A binder for this site on transcription elongation factor GreA, from the Patescibacteria group, faces a mixed surface. Nonpolar side chains and proline rings lie beside serines and charged groups, and covering the former risks stripping water from the latter.

Target sequence: MRLPHRPKQQMKQLLQEEEALYLTREGIEKLRRRLKHIAEVELPQAIEDVQRTGEFGDFSENAEYQEAKGRMRRLRNQETSITEKLKVAIEIQPSLTQSGLVHMGSKVVLNIQGRGEKMFHIVGPEETDPLKGRLSFKSPLGARLMGRSVGEEVCVQSPAGEVVYRIISIE

Starting 67-residue minibinder: GSDSSDDDIFVEAFLLTVYDSAMLLVEKGFSARQIMRKYGISKEDLKLAFELFGNDPESKKVLEELQ

Computed backbone of the complex, before any changes:
């Protein structure tokens, strides 16, 4: 009958809205602290700087005025972005039931091929951090761990062969 | 033998996490440079992660970008 015309901009927004924003409590508190600091410290200073630099020169060619305006705009954009994230964020809750199963928010200790242990914190995509062992529940390893219990093994394929992880503990 | 598998295993586990994290951003249109900045990972680690775990056309594009 008809195919919807989907501008690239609308498609990108739909994809973002379909992805839930899961954040740890620590992640939410970081955003709140950043928002407060912007609103109470950085933005008032930036506004004052725009006013001050606007009093002494050519507005259109004054580099100091243009820099002050740029900083103010970036801070307002950050303020808006953080406010929207906090409105839609879903806090990842630790399990209170002690179900013994891996879930979003779990801290899982894995034994790697019988050789050593590494802790992974199962988080949402927005808080993924490979350097700190924060693993997305959407990743190949994260997805395979979801719903499993202590003692279970999961395998991940690599070009060099199969890597076996065994669950030692879940918190 | 002369197997360095202990170091390789932990390196592979780290690189798997790098690959998984990077692909979440590739799907959102991020460049390799943006991915490195966001996660604080080196070009070498990102390249190796995609060499080890990337088997699709998007992964090959990331490797080409890192040349």
């Amino acid at each position: 009958m008809r195919l919807p015309h989907r501008p690239k901009q609308q498609m990108k927004q739909l994809l973002q809205e379909e992805e839930a924003l899961y954040l740890t409590r620590e992640g939410i508190e970081k955003l709140r602290r950043r928002l407060k600091h912007i609103a109470e410290v950085e933005l008032p200073q930036a506004i004052e700087d725009v006013q001050r630099t606007g009093e002494f020169g050519d507005f259109s060619e004054n580099a100091e005025y243009q820099e002050a305006k740029g900083r103010m705009r970036r801070l307002r954009n950050q303020e808006t972005s953080i406010t929207e994230k906090l409105k839609v964020a879903i806090e990842i809750q630790p399990s209170l039931t002690q179900s013994g199963l891996v879930h979003m928010g779990s801290k899982v200790v894995l034994n790697i091929q019988g050789r050593g242990e590494k802790m992974f914190h199962i988080v949402g995509p927005e808080e993924t951090d490979p350097l700190k062992g924060r693993l997305s529940f959407k990743s190949p390893l994260g997805a395979r761990l979801m719903g499993r219990s202590v003692g279970e093994e999961v395998c991940v394929q690599s070009p060099a062969g199969e890597v076996v992880y065994r669950i030692i503990s879940i918190e | 033998g002369s197997d360095s598998s202990d170091d390789d295993i932990f390196v592979e586990a780290f690189l798997l996490t790098v690959y998984d994290s990077a692909m979440l951003l590739v799907e959102k249109g991020f460049s390799a440079r943006q991915i490195m900045r966001k996660y604080g990972i080196s070009k070498e680690d990102l390249k190796l992660a995609f060499e080890l775990f990337g088997n699709d056309p998007e992964s090959k594009k990331v490797l080409e970008e890192l040349q």

All structures and effects described here are computed predictions, plausible but not confirmed by measurement. Each trial mutates the current lead, the best binder design so far.

## Trial 1: Position 28

Which way does arginine in place of Lys28 shift affinity? Neither way; predicted affinity is about the same. On the binder's first helix, both side chains only graze the target's Glu126, so exchanging one positive charge for another probably matters little. Lys28 stays.

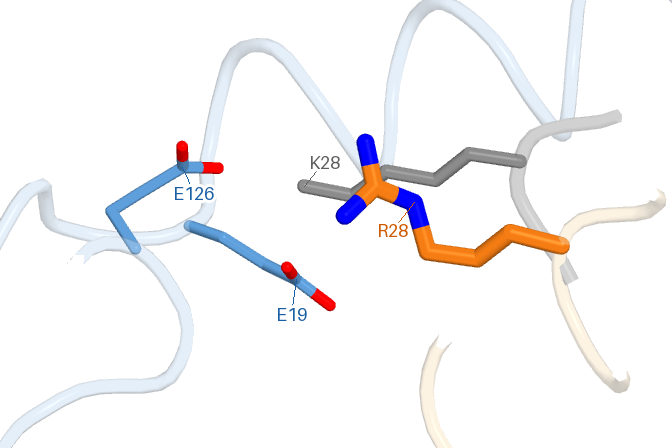
Arginine (orange) in place of Lys28 (gray), with target residues Glu19 and Glu126 (blue). Throughout, dashed lines are the polar contacts of just the one model drawn; the text follows the consensus of the predictions, so the two can differ.

## Trial 2: Position 16

Does arginine in place of Leu16 make a stronger or a weaker binder than the current lead? A far weaker one, by prediction. Leu16, on the first helix, rests against the target's Val156, whereas the variant has no reliable bound position. A long, charged side chain probably suits this nonpolar spot poorly, and leucine stays.

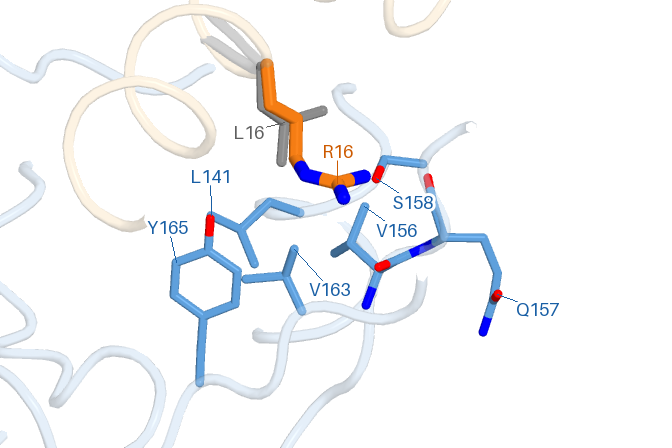
Arginine in place of Leu16, overlaid on the earlier pose, with the target's Leu141, Val156, Val163 and Tyr165.

## Trial 3: Position 9

With glutamine in place of Ile9, does binding drop? Yes, modelled binding drops sharply. From the first helix, Ile9 lies against the target's Ile112, Gln113 and Arg115; with glutamine, the binder cannot be placed confidently. An amide seems a poor substitute for branched hydrocarbon here, and the mutation is discarded.

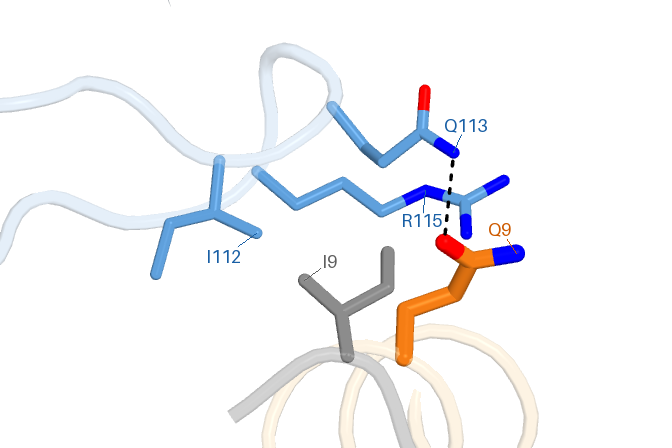
Glutamine in place of Ile9, with the target's Ile112, Gln113 and Arg115.

## Trial 4: Position 52

Does lysine in place of Leu52 make the binder less sticky toward the target? No, it is predicted to become stickier. Either residue, on the third helix, just brushes the target's Ser158 and Pro159. Elsewhere, binder Asn55 gains contact with Pro159, while binder Ser5 loses its hydrogen bond to the target's Arg115. These contacts do not clearly explain the gain. Lys52 joins the current lead.

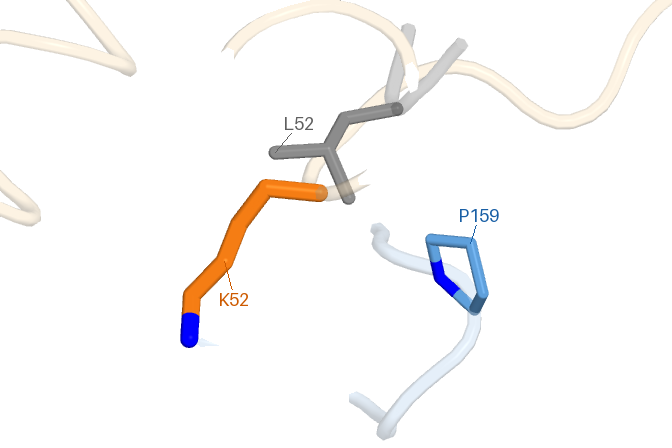
Lysine in place of Leu52, with the target's Pro159.

## Trial 5: Position 21

Would a variant with glutamate in place of Ser21 outcompete the current lead? No, it is expected to lose heavily. Ser21, on the first helix, touches the target's Pro130. Glutamate keeps that contact and hydrogen-bonds to the target's Thr128, Ser139 and Ser136 backbone. However, binder Asp20 loses its bonds to the target's Ser139 and Leu141 backbone, and binder Leu16 leaves target Tyr165. In this setting, the new bonds may not repay those losses. Serine is retained.

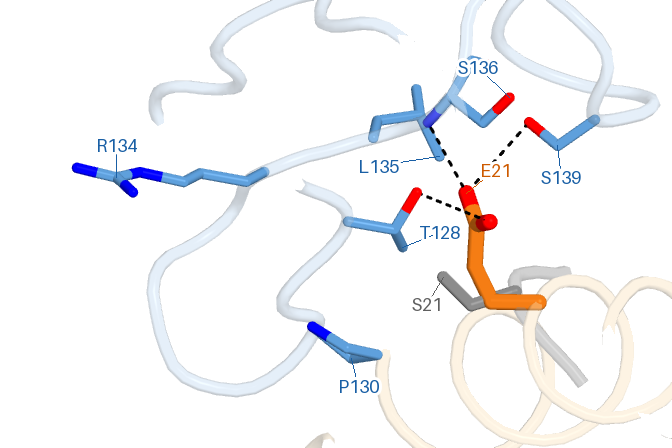
Glutamate in place of Ser21, with the target's Thr128, Pro130, Ser136 and Ser139.

## Trial 6: Position 20

In which direction does leucine in place of Asp20 move affinity? Steeply downward, by prediction. Asp20, on the first helix, sits against the target's Ser139, Pro140 and Leu141, hydrogen-bonding to the serine and the leucine's backbone. A hydrocarbon side chain cannot satisfy those polar groups, which may be why no convincing complex emerges. Asp20 stays.

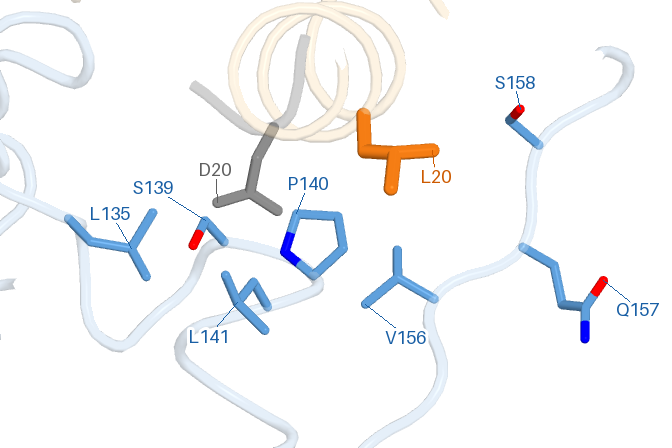
Leucine in place of Asp20, with the target's Ser139, Pro140 and Leu141.

## Trial 7: Position 53

Is the binder stronger or weaker with methionine in place of Phe53? It is modelled as weaker. On the third helix, Phe53 meets the target's Ser158, and methionine reaches Pro159 as well. Despite some added packing elsewhere, binder Asp20 loses its hydrogen bonds and binder Leu16 parts from target Tyr165. The rigid ring may support the surrounding interface better, and it is kept.

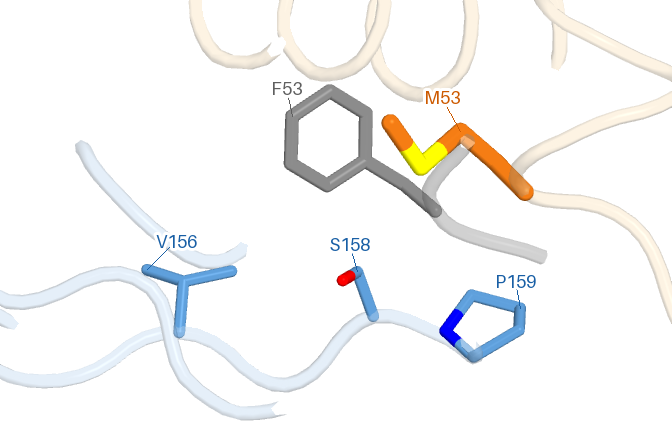
Methionine in place of Phe53, with the target's Val156, Ser158 and Pro159.

## Trial 8: Positions 9, 14 and 27

Judge lysine in place of Ile9, tryptophan in place of Phe14 and alanine in place of Glu27: does binding drop? Yes, predicted binding falls greatly, leaving the binder's placement uncertain. Of these first-helix residues, Ile9 touches the target's Ile112 and Arg115, Phe14 touches its Leu131, and Glu27 has no lasting partner. A positive charge beside Arg115 could be harmful, but no mutation can be singled out. None is kept.

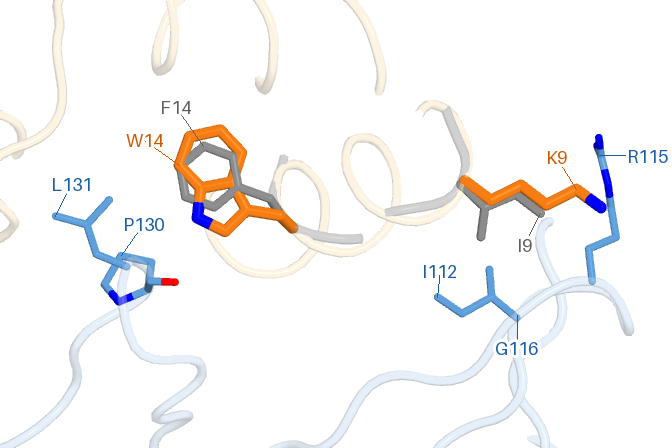
Lysine in place of Ile9 and tryptophan in place of Phe14, overlaid on the earlier pose, with the target's Ile112, Arg115 and Leu131.

## Trial 9: Positions 9, 16 and 41

With arginine in place of Ile9, valine in place of Leu16 and alanine in place of Ile41, is the binder less sticky? Yes, far less by prediction, with no dependable docking. In the current lead, Ile9 meets the target's Ile112 and Arg115, Leu16 meets its Leu141, Val156 and Tyr165, and the loop residue Ile41 meets its Leu131. Adding charge while shortening two nonpolar side chains plausibly undermines this packing. All three mutations are discarded.

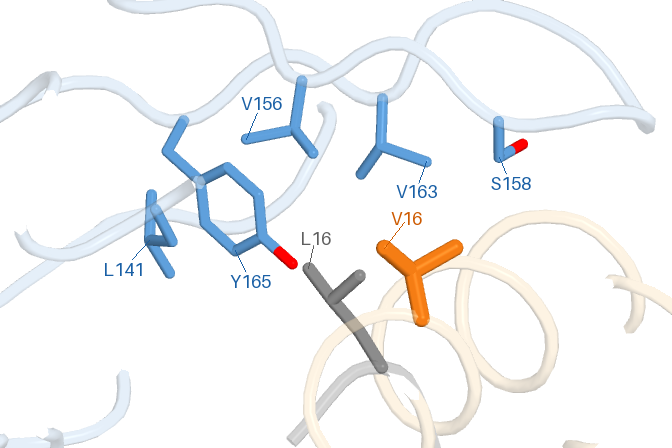
Valine in place of Leu16, with the target's Leu141, Val156 and Tyr165.

## Trial 10: Position 24

Would histidine in place of Leu24 let the binder outcompete the current lead? No, it is predicted to fall far behind. Leu24, on the first helix, lies along the target's Lys138 and Ser139; histidine touches the target's Pro125 instead. Other first-helix residues gain packing, but binder Asp20 and Asn55 lose target Leu141 and Pro159, respectively. The polar ring may fit leucine's spot poorly. Leu24 remains.

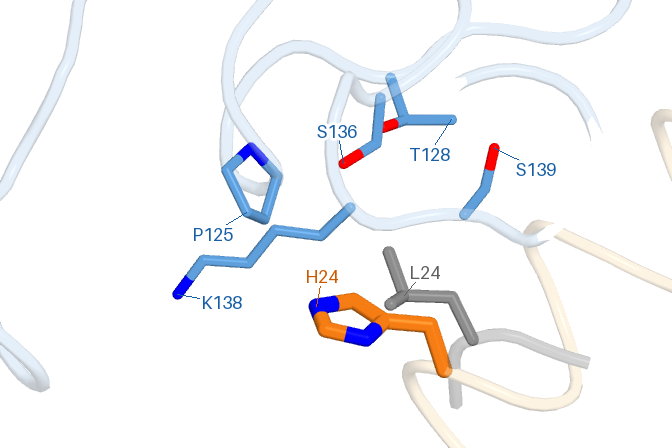
Histidine in place of Leu24, with the target's Pro125, Lys138 and Ser139.

## Trial 11: Positions 6, 9 and 24

Which way does affinity go with asparagine in place of Asp6, leucine in place of Ile9 and phenylalanine in place of Leu24? Downward, as modelled. Along the first helix, neutral Asn6 forfeits a salt bridge to the target's Arg115. Leu9 keeps target Ile112 but trades Arg115 for Gly116, and Phe24 keeps target Lys138 but trades Ser139 for Pro125. The lost charge pair may contribute, though its effect is not isolated. The current lead stands.

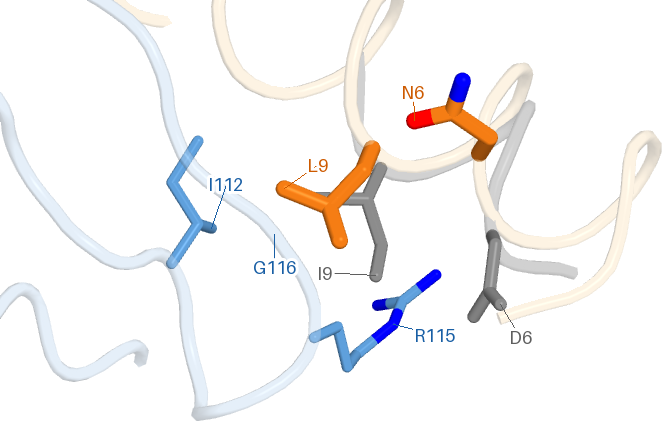
Leucine in place of Ile9 and asparagine in place of Asp6, with the target's Ile112, Arg115 and Gly116.

## Trial 12: Position 21

Does leucine in place of Ser21 give a stronger binder or a weaker one? A much weaker one is predicted. Serine fits against the target's Pro130, while the leucine variant finds no clear binding arrangement. Leucine may crowd nearby polar groups without offering them hydrogen bonds. It is not carried forward.

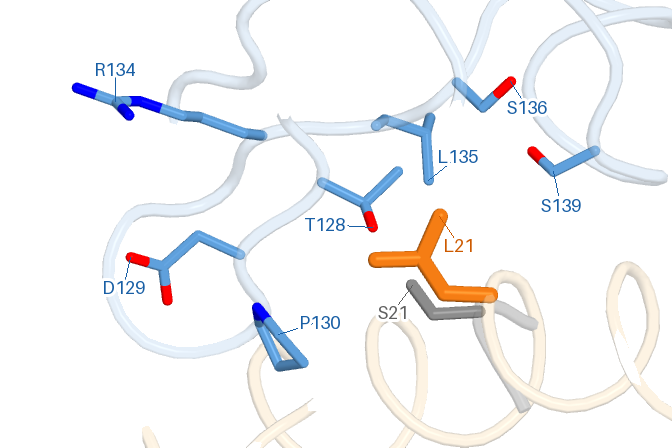
Leucine in place of Ser21, with the target's Thr128, Pro130, Ser136 and Ser139.

## Trial 13: Positions 17, 20 and 53

Does binding drop with methionine in place of Thr17, threonine in place of Asp20 and leucine in place of Phe53? Yes, computed binding drops severely, and the complex becomes uncertain. Beforehand, Thr17 on the first helix touches the target's Pro130 and Leu135, Asp20 bonds to its Ser139 and Leu141 backbone, and Phe53 meets its Ser158. Disturbing any of these could be responsible. None of the mutations is kept.

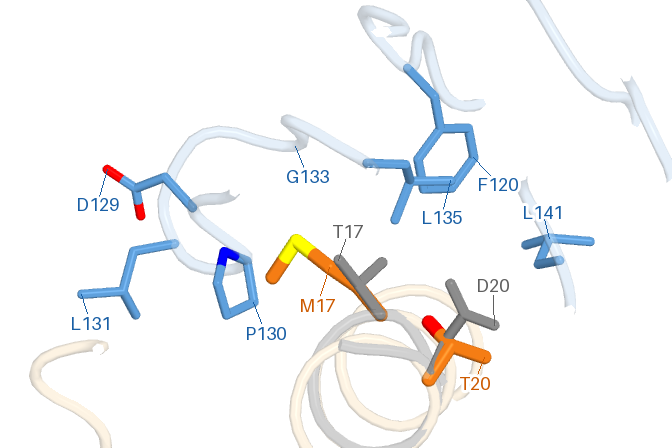
Threonine in place of Asp20 and methionine in place of Thr17, overlaid on the earlier pose, with the target's Pro130, Leu135 and Leu141.

## Trial 14: Position 39

With tryptophan in place of Tyr39, does the binder become less sticky? No, it is modelled as stickier. Tyr39, on the second helix, covers the target's Thr128 and Pro130. Tryptophan also reaches Asp129 between them and hydrogen-bonds to the Thr128 backbone, so its broader ring and NH group appear to suit this loop.

The binder shifts: its Ile9 exchanges target Ile112 for Gln113, and its Phe10 and Phe14 gain target Arg115 and Pro130, respectively. Binder Leu16 loses target Tyr165, and binder Asp20 loses its bond to target Ser139, suggesting that neither contact is indispensable. Trp39 joins Lys52 in the current lead.

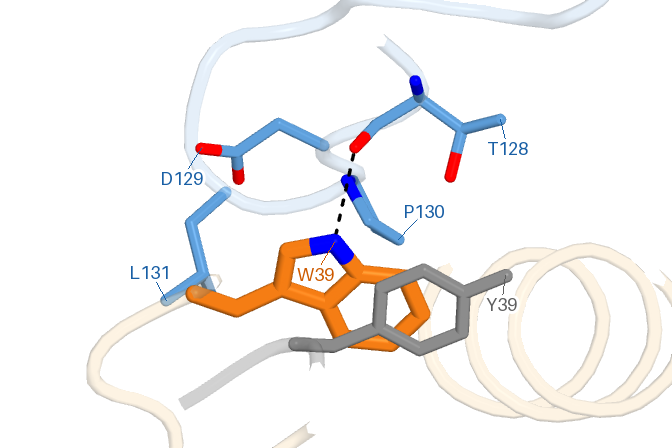
Tryptophan in place of Tyr39, with the target's Thr128, Asp129 and Pro130.

## Trial 15: Position 17

Would a variant with lysine in place of Thr17 outcompete the current lead? No, it is expected to lose by a wide margin. Compact Thr17 sits against the target's Pro130, but with lysine no trustworthy fit appears. Length, charge or both may be hard to accommodate there. Threonine stays.

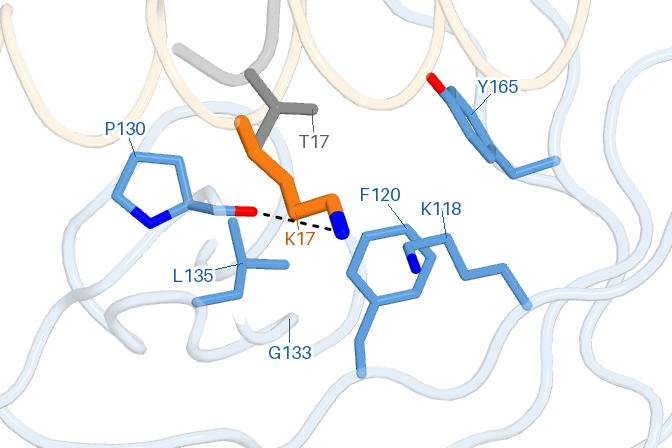
Lysine in place of Thr17, with the target's Lys118, Phe120, Pro130 and Leu135.

## Trial 16: Positions 10, 11 and 21

Which way does affinity shift with methionine in place of Phe10, arginine in place of Val11 and glutamate in place of Ser21? Upward; predicted affinity rises. On the first helix, Met10 keeps the target's Ile112 and Gly116 but releases Arg115, while position 11 has no steady target partner before or after. Glu21 retains target Pro130, adds Leu135, and hydrogen-bonds to Ser139 and the Ser136 backbone. Binder Lys28 also gains a salt bridge to target Glu126.

The contrast with trial 5 suggests that glutamate depends on context. Here binder Asp20 has already given up its Ser139 bond, so Glu21 may displace less. No single mutation can take the credit, and all three are kept.

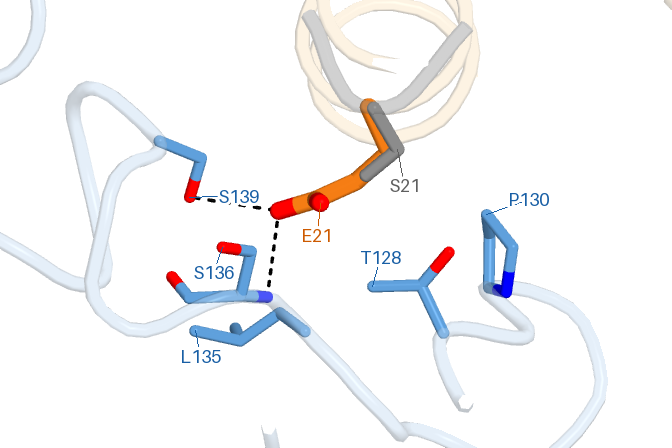
Glutamate in place of Ser21, with the target's Pro130, Leu135, Ser136 and Ser139.

## The resulting design

The best design overall carries Met10, Arg11, Glu21, Trp39 and Lys52. It is predicted to bind far better than the starting design, through a confidently modelled interface.

Final sequence: GSDSSDDDIMREAFLLTVYDEAMLLVEKGFSARQIMRKWGISKEDLKLAFEKFGNDPESKKVLEELQ

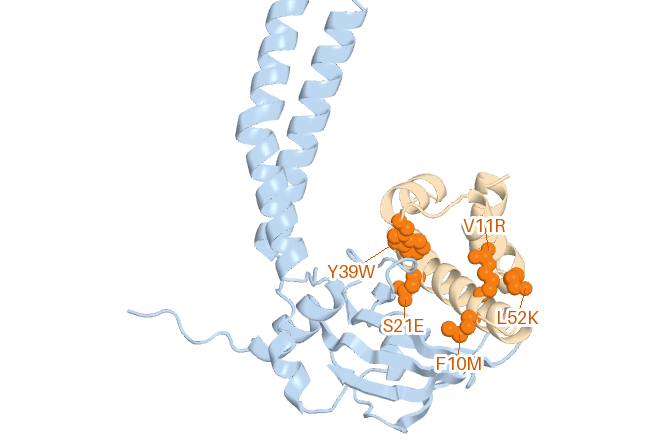
The final complex, with the target pale blue, the binder pale orange and side chains that differ from the start as orange spheres.

## What this target wants

The predictions favor a first helix with nonpolar side chains at well-spaced points: Ile9 beside the target's Gln113 and Arg115, Leu16 against its Val156 and Val163, and Leu24 along its Lys138 and Ser139. Around the target's Pro130 loop, they favor compact threonine at binder position 17 and a large, hydrogen-bonding aromatic at 39, with binder Phe14 and Val18 adding contact. At binder position 53, phenylalanine is preferred to methionine, and at the peripheral position 52, lysine to leucine.

Polar partners complete the modelled interface. Binder Asp6 pairs with target Arg115, binder Lys28 pairs with target Glu126, and binder Asp20 rests on target Pro140. Binder Glu21 bonds to the target's Ser136 and Ser139, but is favored only in the design that also has Met10, Arg11 and Trp39.

On the binder, the predictions argue against polar or positive residues at 9, arginine at 16, lysine at 17, leucine at 20 or 21, and histidine at 24. They also caution against judging a side chain by its own new contacts without checking what its neighbors lose.